The target was a YtkA-like domain-containing protein from Hyphomicrobiales.

Target sequence: MKLHFSAAALGLAVVFLDSQAFAGANDYEFQAVSNDFKAGSGRDVAVRLIHKPTGKPVTGAVLFRSRLDMSPDGMGDMTGKLAADASSEPGLYRFKADLTMAGSWALKLMAKVPGESETVEGTVLIQAKD

Starting minibinder, 68 residues: MSKEEKFMADLRRRMKEALEENKGKGLSKEELAVMLLKILSELVEEYGIEDDSVMFQAADMLLELLAQ

Every structure and outcome here was computed, and none was measured in an assay.

## Variant 1: D52V

After D52V, the binder showed a large predicted loss in affinity relative to the starting baseline. Binder D52, at the start of helix 3, had formed a salt bridge with target R65 and touched target M110. Valine cannot pair with arginine, which may have mattered here, but the variant could not be placed reliably.

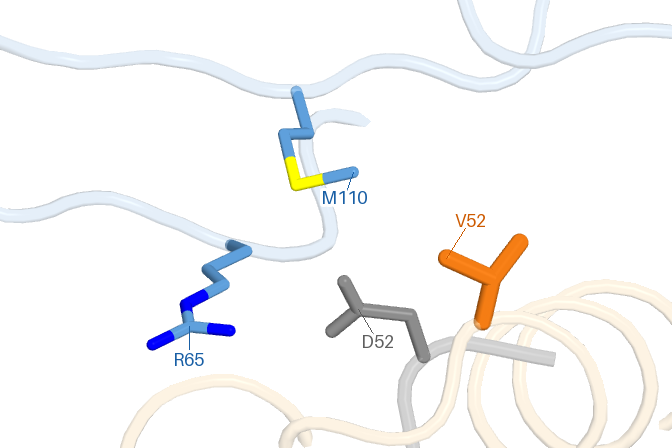
D52V beside target R65 and M110, with the old side chain gray, the new one orange and target residues blue. Throughout, dashed lines are the polar contacts of just the one model drawn; the description keeps to bonds found in a majority of the models.

## Variant 2: M55L

The M55L variant was predicted to bind about as well as the baseline, and was not kept. Methionine and leucine both rested against target F64, suggesting that either hydrophobic side chain could cover the ring.

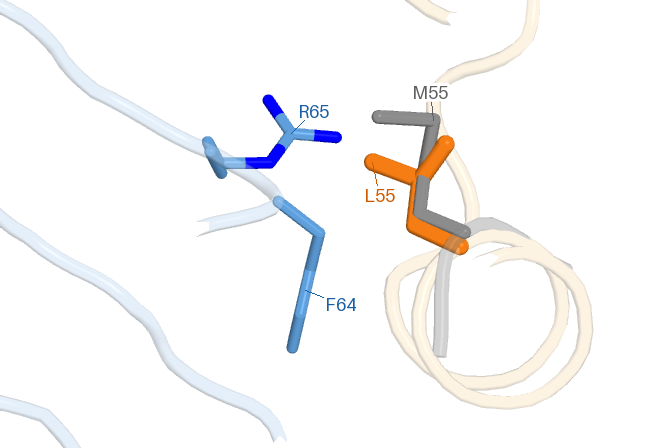
M55L beside target F64 and R65.

## Variant 3: L62A/L63E

L62A/L63E was expected to weaken binding. Both binder leucines had packed against target V62, and neither replacement did. Binder E63 still touched target P114 and formed a salt bridge with target K112, but this apparently did not repay the lost hydrophobic packing.

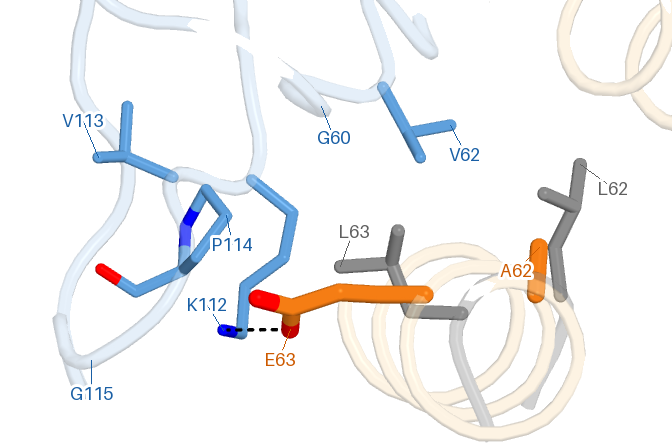
L62A/L63E near target V62, K112 and P114.

## Variant 4: E30V/D60E

Given E30V/D60E, the variant was expected to fall short of the baseline. Binder position 30 only grazed the target either way, and E60 kept the salt bridge to target K112. However, the binder shifted, separating its V34 from target D85 and its L62 from target V62. Either mutation could have been responsible.

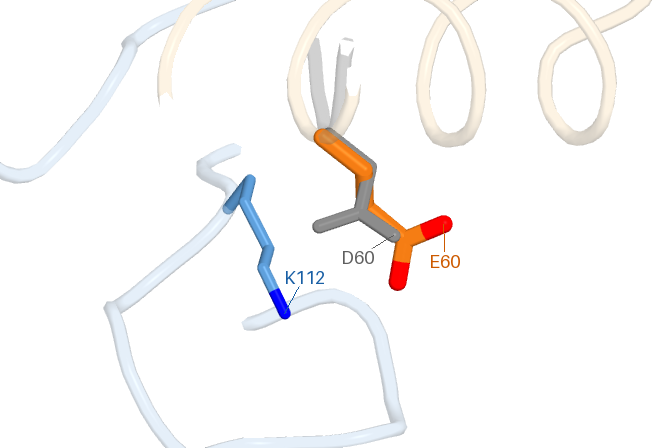
D60E beside target K112.

## Variant 5: D52P/F56A/L62V

D52P/F56A/L62V was modelled as an improved binder and became the baseline. Binder P52 gave up the salt bridge to target R65, and binder E50 lost its backbone hydrogen bond to that arginine. Binder A56 kept target F64 but no longer reached K112 or S117 through T119, while the binder's new V62 still met target V62.

These losses do not explain the gain. Proline often suits the start of a helix, which might distinguish it from the earlier valine, but it was not tested alone.

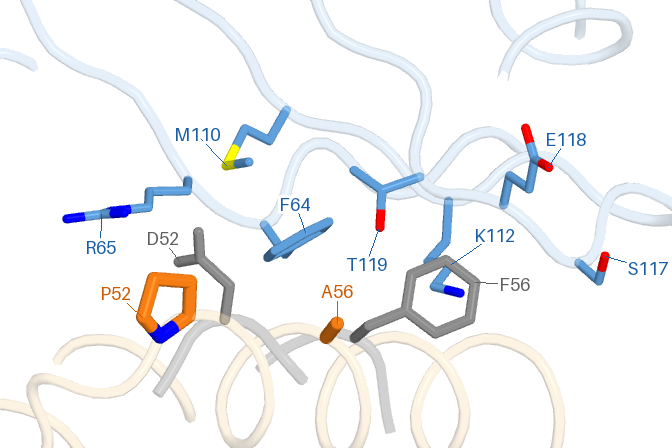
D52P/F56A near target F64, R65, M110 and K112.

## Variant 6: A59E/L63D

After A59E/L63D, predicted affinity fell far below the baseline, and no reliable complex emerged. Binder A59 had sat against target F64 and K112, and binder L63 against target V62, K112 and P114. Despite the nearby lysine, this largely nonpolar patch probably made carboxylates costly to bury.

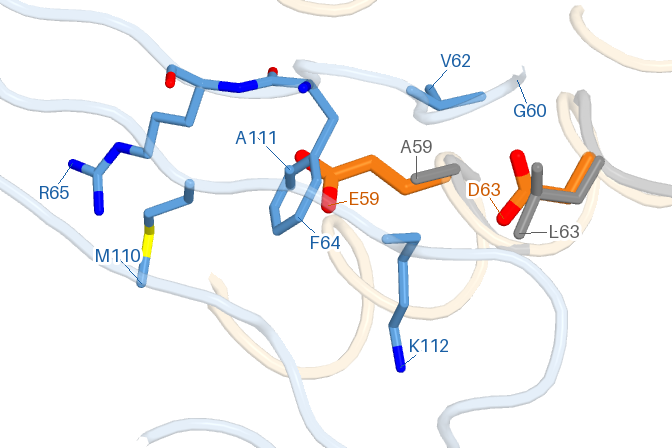
A59E/L63D laid onto the earlier pose, near target V62, F64 and K112.

## Variant 7: M55I/V62L/L63I

The M55I/V62L/L63I variant was predicted to bind worse than the baseline. Binder positions 62 and 63 kept their partners, whereas I55 held target F64 but lost methionine's contact with target R65. Isoleucine's shorter reach is a possible cause, though the mutations were not separated.

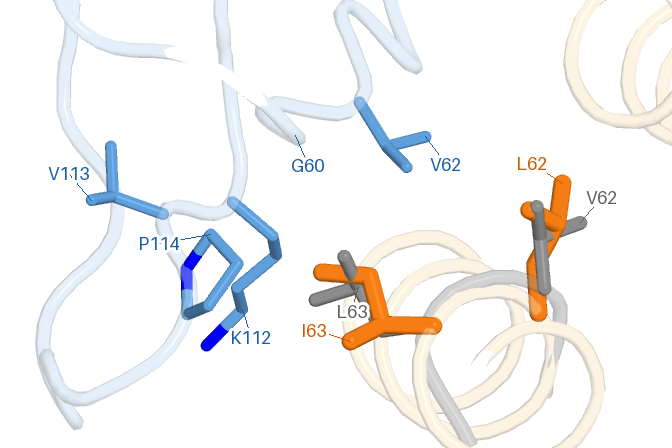
V62L/L63I near target V62, K112 and P114.

## Variant 8: L37A

L37A was expected to weaken binding. From helix 2, binder L37 had leaned on target V62 and L63. Alanine made no lasting contact, and the binder moved, bringing its A59 against target V62. Leucine's bulk probably helped seat helix 2 on the target strand.

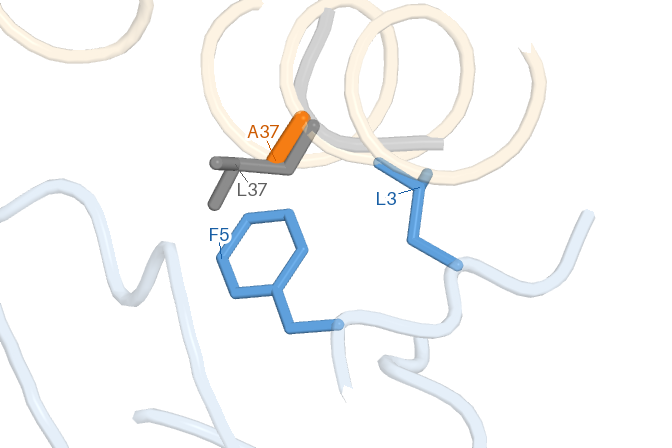
L37A, with the old binder laid onto the new pose, near target L3 and F5.

## Variant 9: S53E/L63I

Given S53E/L63I, the variant was expected to surpass the baseline, and it was carried forward. Binder position 53 had no stable contact before or after. Binder I63 kept target V62, K112 and P114 and added V113, while binder A59 regained target V62. A closer fit is plausible, but L63I also appeared in the unsuccessful variant 7, so its companion mutations evidently mattered.

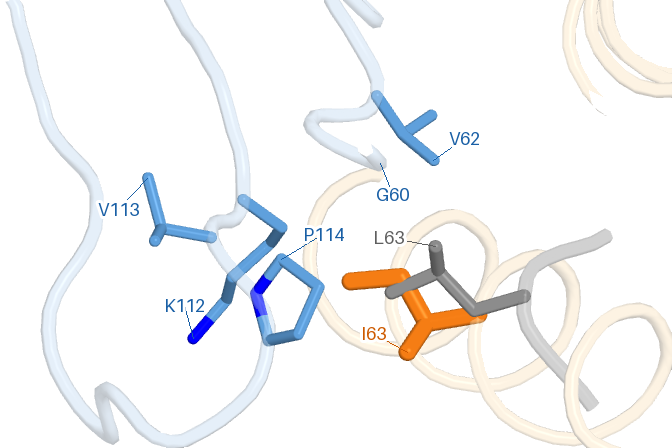
L63I near target V62, K112, V113 and P114.

## Variant 10: E31K/L40M

E31K/L40M behaved as an improved binder in the prediction and became the baseline. Binder position 31 only brushed target A86 with either charge. Binder M40 packed against target F64, which leucine had scarcely reached. The longer, flexible methionine seems the likelier contributor, although the charge reversal may also have helped.

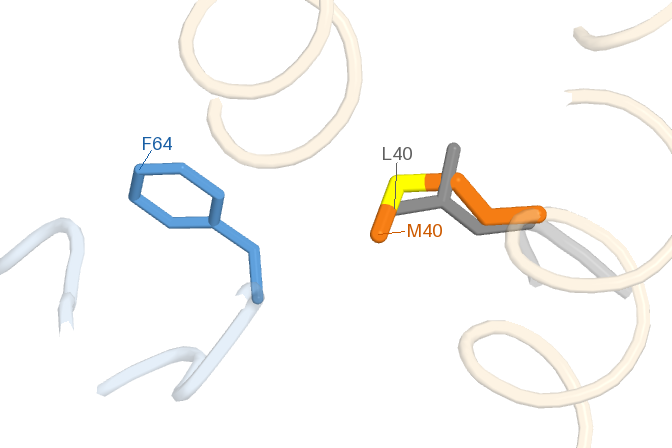
L40M beside target F64.

## Variant 11: L37Y/K38V/A59F

After L37Y/K38V/A59F, computed affinity dropped sharply, with no dependable binding arrangement. Binder L37 had contacted target V62, binder K38 had skimmed target A84, and binder A59 had nestled among target V62, F64 and K112. Aromatic rings may have overfilled the interface, particularly in the space alanine had occupied.

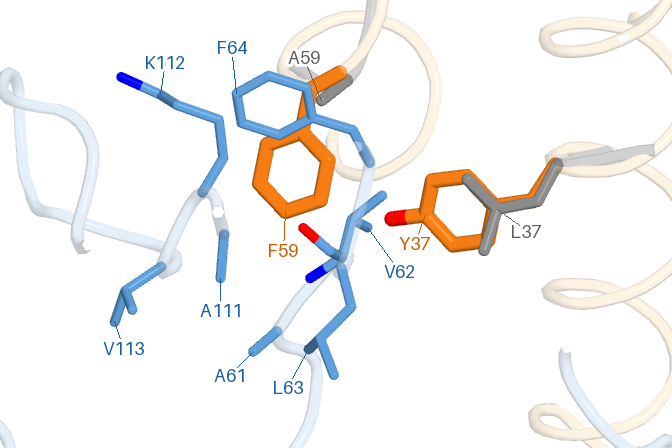
L37Y/A59F laid onto the earlier pose, near target V62, F64 and K112.

## Variant 12: E30K/L37Y/M55L

The E30K/L37Y/M55L variant was predicted to bind far worse than the baseline. Binder E30 had lain along target loop residues S88, E89 and P90. Lysine kept S88 and hydrogen bonded to the target S87 backbone. Binder Y37 still met target V62, while binder L55 kept target F64 but lost R65.

The binder also shifted. Its I63 gained target V113, but its V34 left target D85 and A86, and its M40 left target F64. That suggests a poorly seated helix 2, without singling out one mutation.

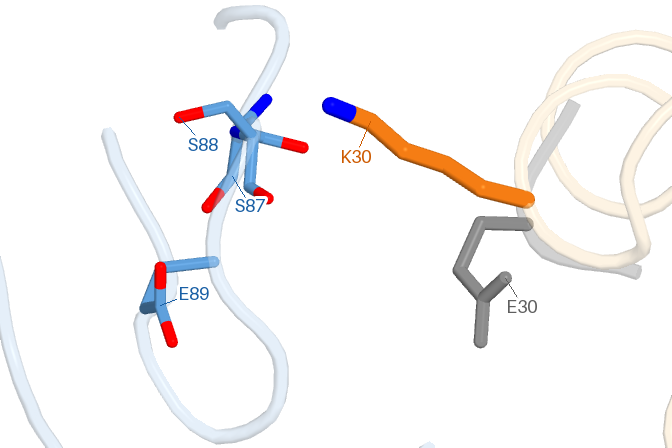
E30K, with the old binder laid onto the new pose, near target S87, S88 and E89.

## Variant 13: E30F

E30F was expected to weaken binding greatly. Phenylalanine touched the same target loop residues as glutamate, yet binder V34 lost target D85 and binder M40 lost target F64. New contacts from binder P52 to target R65 and binder I63 to target V113 did not compensate. A bulky ring against this polar loop may have disturbed packing farther along helix 2.

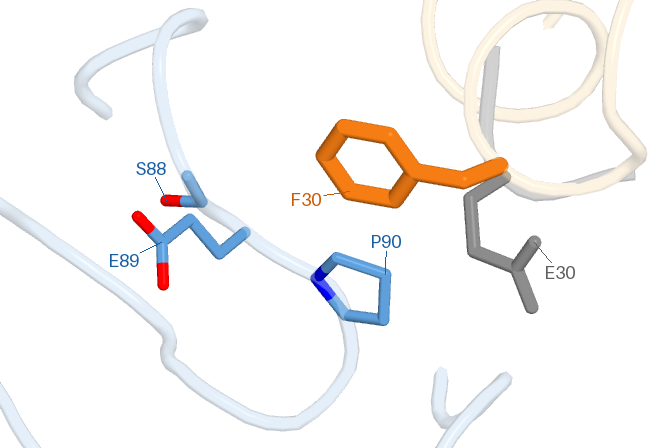
E30F, with the old binder laid onto the new pose, near target S88, E89 and P90.

## Variant 14: A33I

Given A33I, the variant was expected to bind better than the baseline, which it replaced. Binder A33 had made no consistent contact, whereas isoleucine reached target G60. Glycine leaves its backbone accessible, so a larger hydrophobic side chain probably filled an open space there.

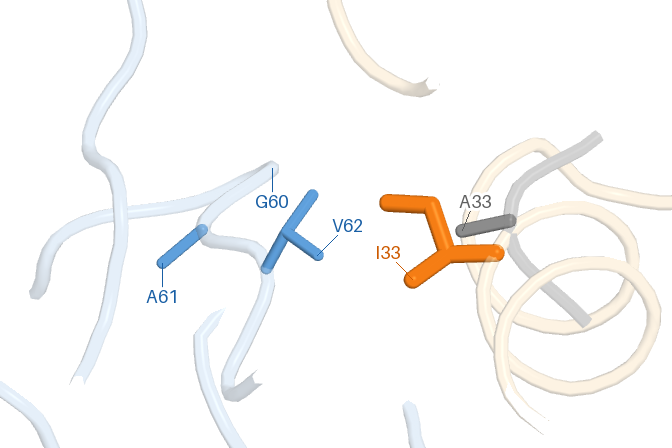
A33I beside target G60, A61 and V62.

## Variant 15: I49A

I49A was modelled as a binder roughly equivalent to the baseline, and was not kept. Neither side chain at this binder loop position engaged the target steadily, consistent with a site outside the interface.

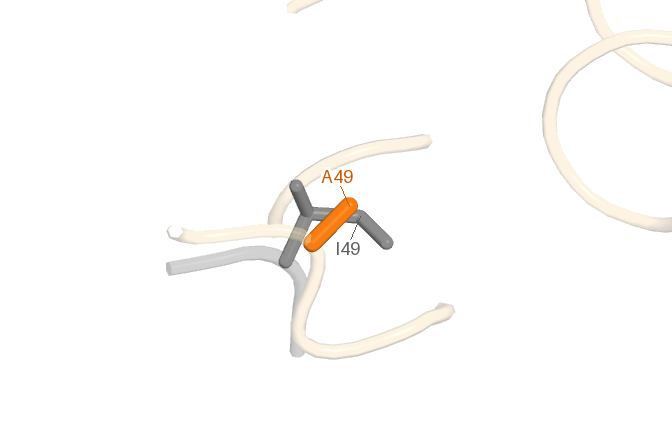
I49A, with no target residue close enough to draw.

## Variant 16: V34I/A59V

After V34I/A59V, the binder showed a large predicted loss in affinity and could not be positioned with confidence. Binder V34 had fitted against target A84, D85 and A86, and binder A59 against target V62, F64 and K112. Both mutations added only modest bulk, suggesting that at least one site had little room to spare.

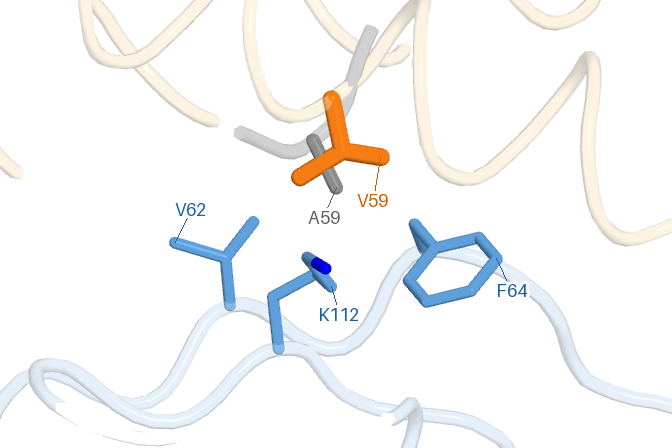
A59V beside target V62, F64 and K112.

## The final design and what the target favors

The best design was variant 14, carrying E31K/A33I/L40M/D52P/S53E/F56A/L62V/L63I. It was predicted to bind far better than the start, with a confidently modelled interface.

Final sequence: MSKEEKFMADLRRRMKEALEENKGKGLSKEKLIVMLLKIMSELVEEYGIEDPEVMAQAADMVIELLAQ

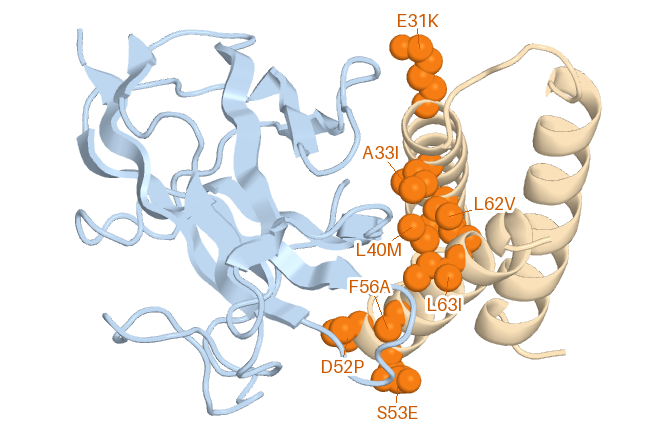
The final complex, with the target pale blue, the binder pale orange and side chains that differ from the start as orange spheres.

The predictions favored hydrophobic coverage of target V62 and F64 from two helices. On binder helix 2, that meant leucine at 37 and methionine at 40, with I33 reaching target G60. On helix 3, it meant small alanines at 56 and 59 among medium-sized nonpolar side chains at 55, 62 and 63. Around this core, binder V34 fitted target A84 through A86, binder E30 followed the target loop at S88 through P90, and binder D60 formed a salt bridge with target K112. Target R65 was met by binder P52 and M55 without needing a salt bridge.

The predictions disfavored alanine at binder position 37, phenylalanine at 30 and, in the starting design, valine at 52. Every variant with a larger residue at 59, an acid at 63 or tyrosine at 37 also fared worse, so those look best avoided, although each came with other mutations.